The starting design is a nanobody (VHH) that lays one loop along a strand of its target, the UPF0738 protein AZI98_06620 from Bacillaceae. All structures here are computed, so every binding effect is a prediction, not a measurement.

Target sequence: MKKRIKVLAVSKTEGKLLLETEHVHDAGNLAAKGQMLVDSDQFSFIYILDNGEDFFYIDLSSDIWPHLKEAKNEELPVYAKVGEKEILLTQFHEELEFLLENIKGNANYGEEMEKMVESVFY

Starting design: QLQLVESGGGLVQAGGSLRLSCTASGSSAHMGWFRQGPGKEREFVAYINILGGNTYYADSVKGRFTISRDNAKNTLYLQMNSLKSEDTAVYYCAAGLDIGFRFNVWGKGTRVTVSS

Numbering is sequential along each chain, without an antibody scheme. Binder L97 and I99 form backbone hydrogen bonds with target V38. Nearby, binder D98 hydrogen-bonds to target S40, and binder R102 forms a salt bridge with target D41. On one flank, binder L51 rests against target I48 and F55; on the other, binder N104 meets target N106, N108 and Y109. Every swap below is in the binder.

## Variant 1

Versus the starting design, the variant with D to L at position 98 is probably a far weaker binder. Aspartate hydrogen-bonds to both the backbone and side chain of target S40, which leucine's side chain cannot do. The variant finds no reliable placement on the target.

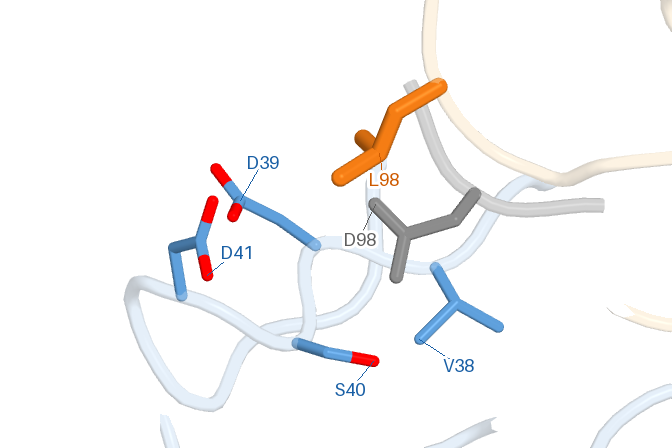
D to L at position 98, overlaid on the earlier pose, with the old side chain gray, the new orange and target V38 through D41 blue. These views use one predicted model apiece and draw its polar contacts as dashes; the description keeps to bonds found in a majority of the models.

## Variant 2

With S to T at position 28 and L to V at position 97 installed, the binder is predicted to be inferior. Residue 28 remains peripheral. Valine keeps the backbone bond but trades packing against target F98 and N102 for V38 and Y109. Neither swap can be blamed alone.

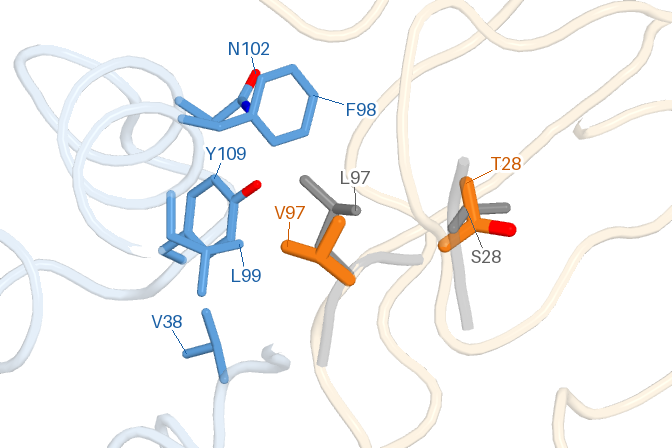
L to V at position 97 and S to T at position 28, with target V38, F98 and Y109.

## Variant 3

Two changes are made: L to H at position 51 and D to V at position 98. The predicted outcome is a steep decline, with no dependable pose. Valine, like leucine, cannot supply side-chain bonds to target S40, though the histidine may also contribute.

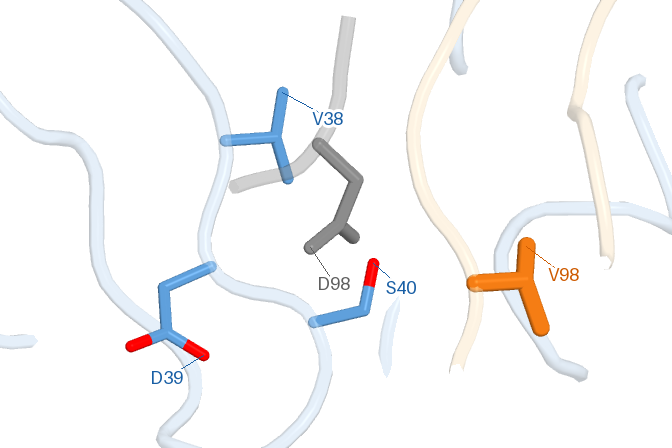
D to V at position 98, overlaid on the earlier pose beside target V38, D39 and S40.

## Variant 4

Versus the current lead, still the starting design, the variant with L to I at position 51 and N to I at position 104 is probably weaker. Residue 51 shifts from target I48 and F55 to L37 and Y57, while residue 104 loses its hydrogen bonds to target N106 and N108. Either could matter.

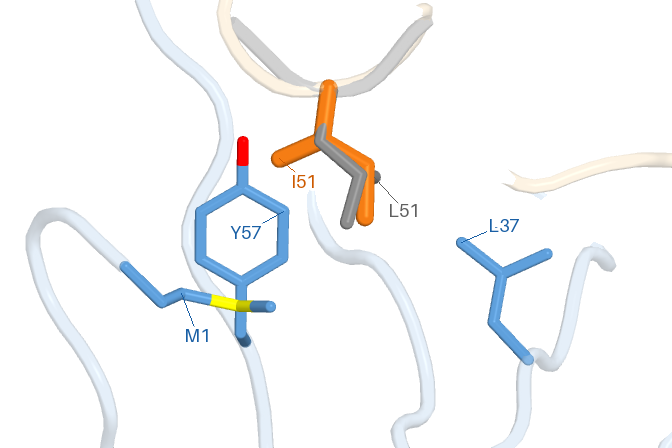
L to I at position 51 near target L37 and Y57, with the old binder overlaid on the new pose.

## Variant 5

With L to N at position 97 and N to H at position 104 installed, the binder is predicted to be superior. Asparagine keeps the backbone bond to target V38 and touches L99, giving up F98 and N102. Histidine preserves backbone bonds to target N106 and N108 while lying against N108 and Y109. A polar ring may suit that site, but the swaps' effects are not separated. Both carry forward.

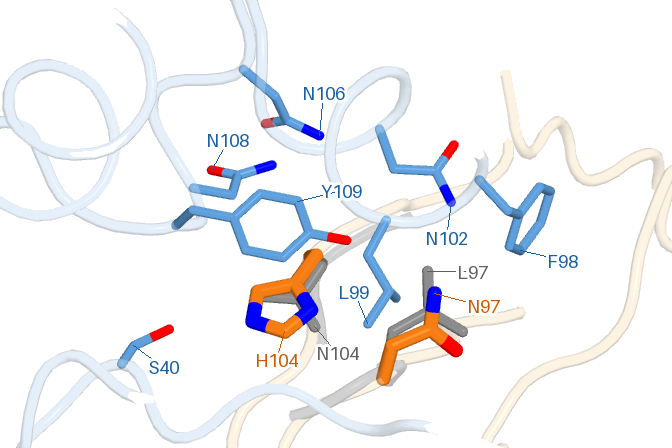
L to N at position 97 and N to H at position 104, with target L99, N106, N108 and Y109.

## Variant 6

The binder receives L to Y at position 51 and H to F at position 104. The computed result is a large decline. Tyrosine retains target I48 and F55 but loses K33. Phenylalanine packs where histidine did, without the bonds to target N106 and N108, hinting that a ring alone is insufficient.

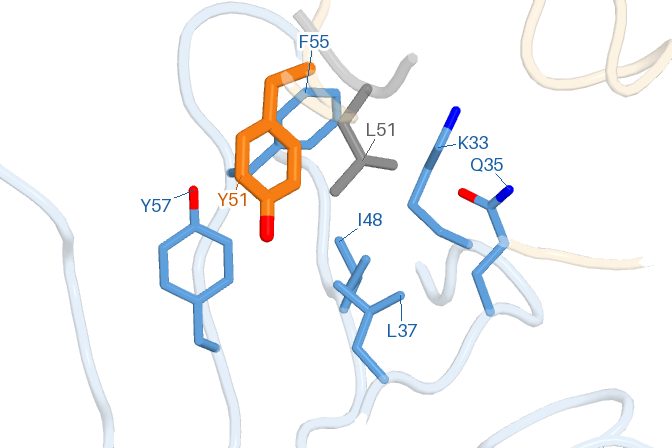
L to Y at position 51, with target K33, I48 and F55.

## Variant 7

Versus the current lead, the variant with D to N at position 98 is probably much weaker. Although similar in size, asparagine keeps only the side-chain bond to target S40 and loses the backbone one. The carboxylate appears worth having even beside the negative charge of target D39.

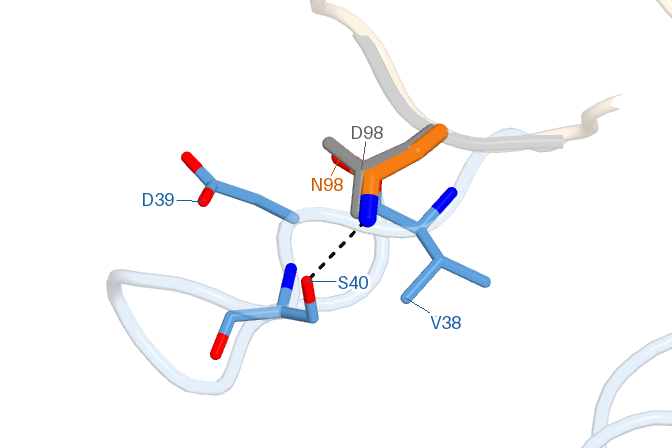
D to N at position 98, with target D39 and S40.

## Variant 8

With N to T at position 97 and D to E at position 98 installed, binding is expected to be far poorer. Threonine adds a hydrogen bond to target Y109, and glutamate keeps both bonds to target S40. Binder Q1 loses a bond to target E101, but the contacts do not explain so large a drop.

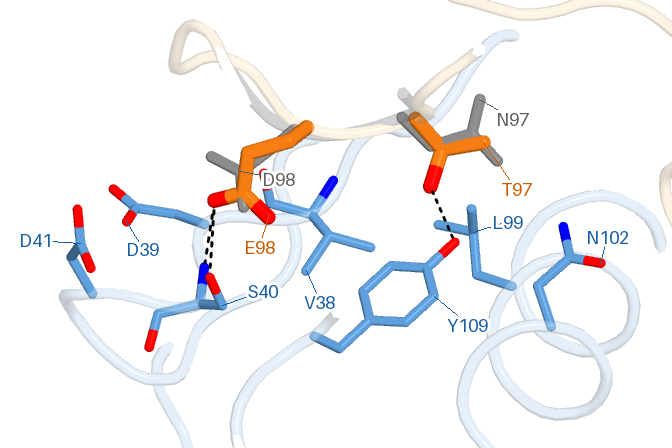
N to T at position 97 and D to E at position 98, with target V38, S40 and Y109.

## Variant 9

The swaps are L to V at position 51 and R to Q at position 102. The predicted outcome is a sharp decline. The shorter valine reaches target F55 but not K33 or I48, and neutral glutamine forfeits the salt bridge to target D41. Two contact sites thus shrink at once.

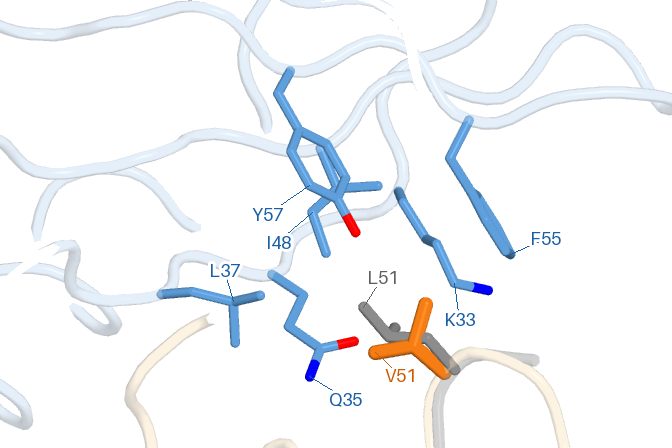
L to V at position 51, with target K33, I48 and F55.

## Variant 10

Against the current lead, the variant with G to V at position 26 and L to D at position 51 probably binds far more weakly. Valine gains packing against target F98, but aspartate loses target K33 and I48. Placing a charge against this largely hydrophobic patch may be costly.

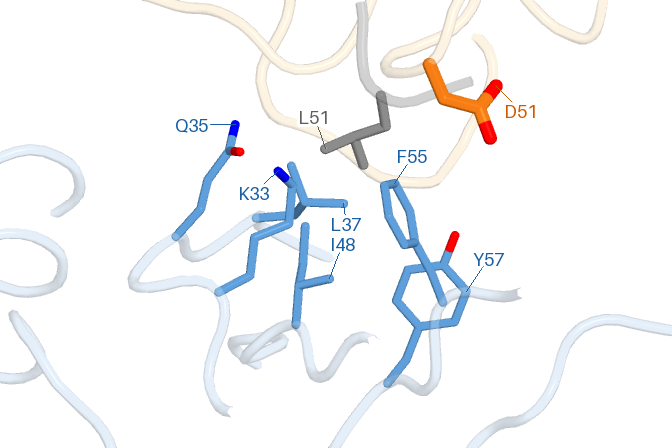
L to D at position 51, with target K33, I48 and F55.

## Variant 11

With G to S at position 52 and N to D at position 97 in place, the binder is predicted to be inferior. Serine makes no lasting contact, while aspartate adds hydrogen bonds to target N102 and Y109. These contacts leave the decline unexplained, although stripping water from a carboxylate could outweigh the new bonds.

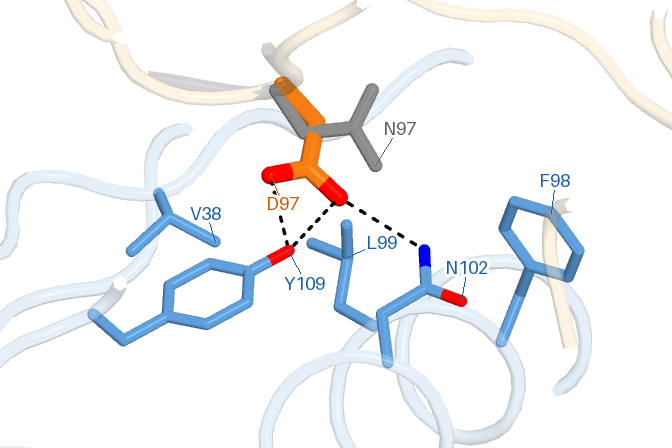
N to D at position 97, with target V38, N102 and Y109.

## Variant 12

Two changes are made: R to D at position 102 and H to L at position 104. Predicted binding falls steeply, and no credible pose emerges. Aspartate puts a negative charge where arginine paired with target D41, so repulsion is a plausible cause.

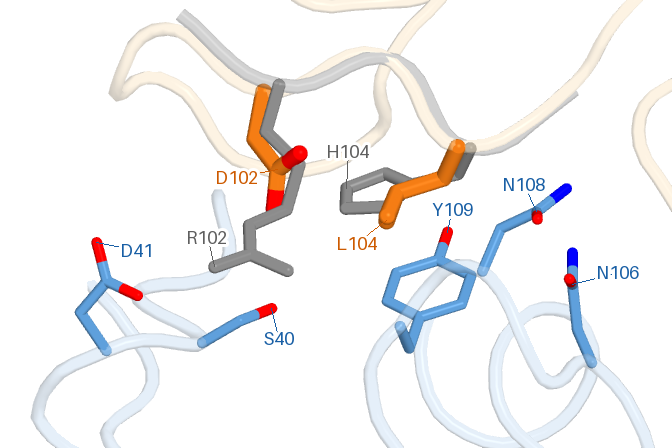
R to D at position 102 and H to L at position 104, overlaid on the earlier pose near target D41 and Y109.

## Variant 13

Versus the current lead, the variant with R to K at position 102 and H to L at position 104 is probably weaker. Lysine keeps the salt bridge to target D41, while leucine loses the bond to target N106. Only residue 102 differs from variant 12, so the milder decline supports positive over negative charge there.

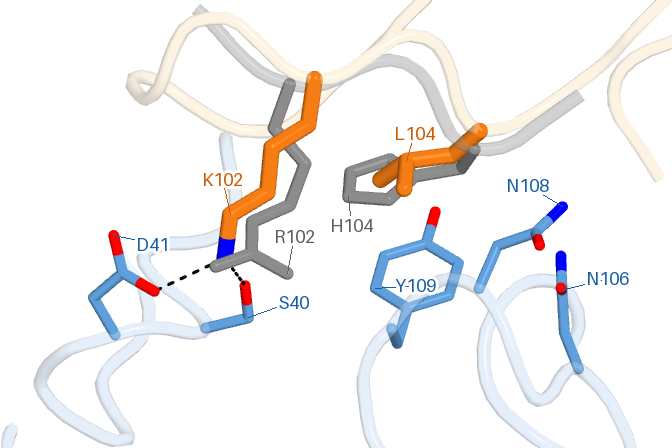
R to K at position 102 and H to L at position 104, with target D41, N106 and N108.

## Variant 14

With A to N at position 29 and H to V at position 30 installed, the binder is expected to be greatly inferior. Asparagine adds hydrogen bonds to target Q35 and M36, and valine grazes target L37. Elsewhere, binder Q1, L2 and I99 each lose a contact, suggesting that local gains disturb the wider fit.

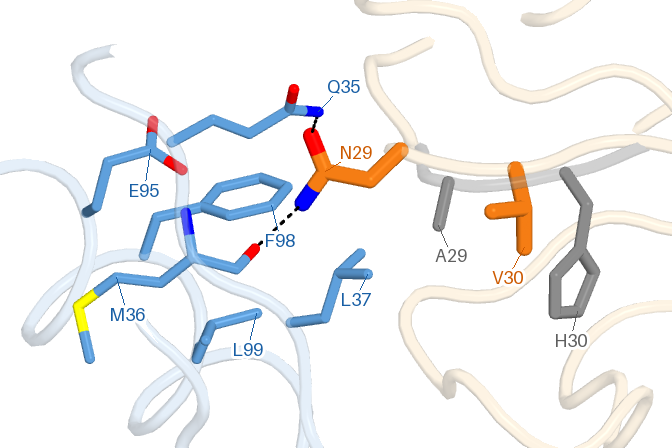
A to N at position 29 and H to V at position 30, with target Q35, M36 and L37.

## Variant 15

The binder receives S to Y at position 27 and R to K at position 102. Predicted binding is essentially unchanged, and the current lead stays. Tyrosine only brushes the target, while lysine again pairs with target D41. This apparent tolerance points toward leucine as the liability in variant 13.

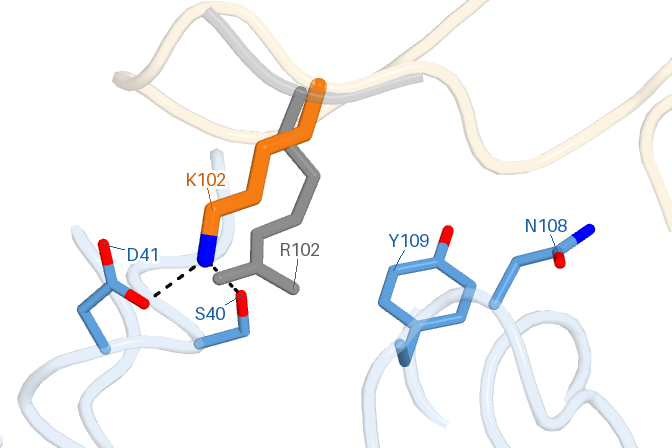
R to K at position 102, with target S40 and D41.

## Variant 16

Versus the current lead, the variant with G to R at position 52 is probably the stronger binder. Glycine scarcely reaches target F55. Arginine lies against that ring, forms a salt bridge with target D54 and hydrogen-bonds to target Y57, apparently using both its length and its charge. This single swap earns the credit and carries forward.

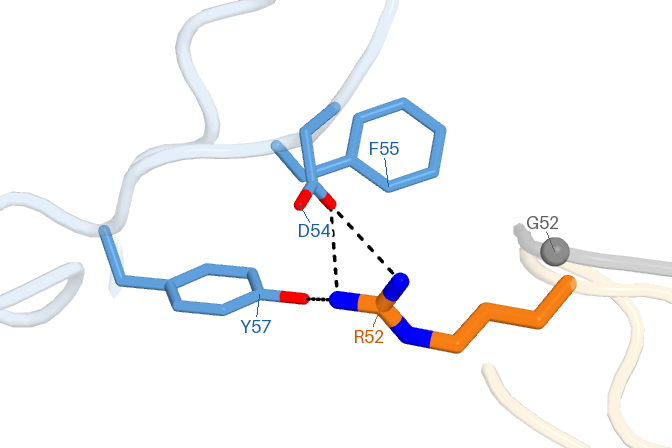
G to R at position 52, with target D54, F55 and Y57.

## Variant 17

With D to W at position 98 installed, the binder is predicted to be far inferior. No trustworthy pose is found. The bulky indole presumably cannot reproduce the fit of a small carboxylate against target S40.

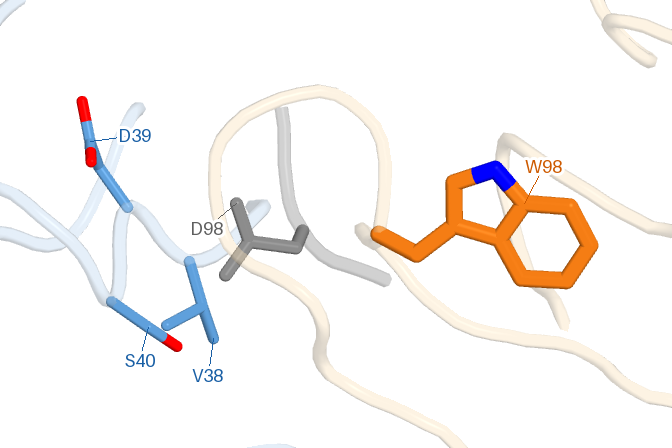
D to W at position 98, overlaid on the earlier pose beside target V38, D39 and S40.

## Variant 18

The swaps are A to Y at position 29 and F to E at position 101. The predicted outcome is an improvement, and both are kept. Tyrosine rests on target L37 as alanine did, and binder I99 regains contact with that residue. Binder position 101 has no persistent target contact before or after, so the contacts do not settle which swap helps.

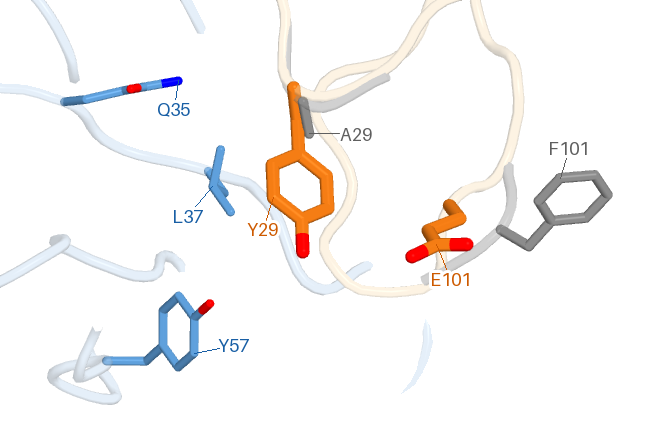
A to Y at position 29 and F to E at position 101, with target Q35, L37 and Y57.

## What the target wants

The best design overall is variant 18: QLQLVESGGGLVQAGGSLRLSCTASGSSYHMGWFRQGPGKEREFVAYINILRGNTYYADSVKGRFTISRDNAKNTLYLQMNSLKSEDTAVYYCAAGNDIGERFHVWGKGTRVTVSS

It carries Y29, R52, N97, E101 and H104, and is predicted to bind far better than the start, with a confidently modelled interface.

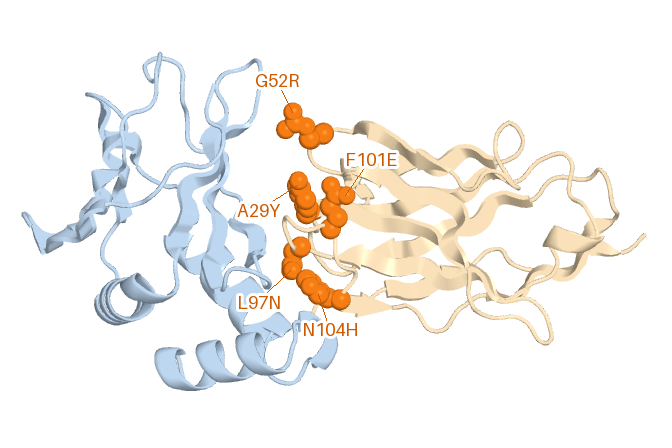
The final complex, with the target pale blue, the binder pale orange and side chains changed from the start as orange spheres.

The predictions favor a binder whose residues 97 and 99 pair with the backbone of target V38, with binder I99 covering target L37, I46 and Y57. Between them, position 98 calls for aspartate bonded to target S40: every variant replacing it fares far worse.

Around this core, they favor positive side chains at binder positions 102 and 52, facing target D41 and D54, and leucine at 51 against target I48 and F55. Asparagine at 97 and histidine at 104 are favored as a pair, as are tyrosine at 29 and glutamate at 101. The predictions discourage an acid at 102 and, on the evidence of combined swaps, replacing leucine at 51 or putting a hydrophobic residue at 104. Extra hydrogen bonds alone are a poor guide, since several variants gain them while predicted binding declines.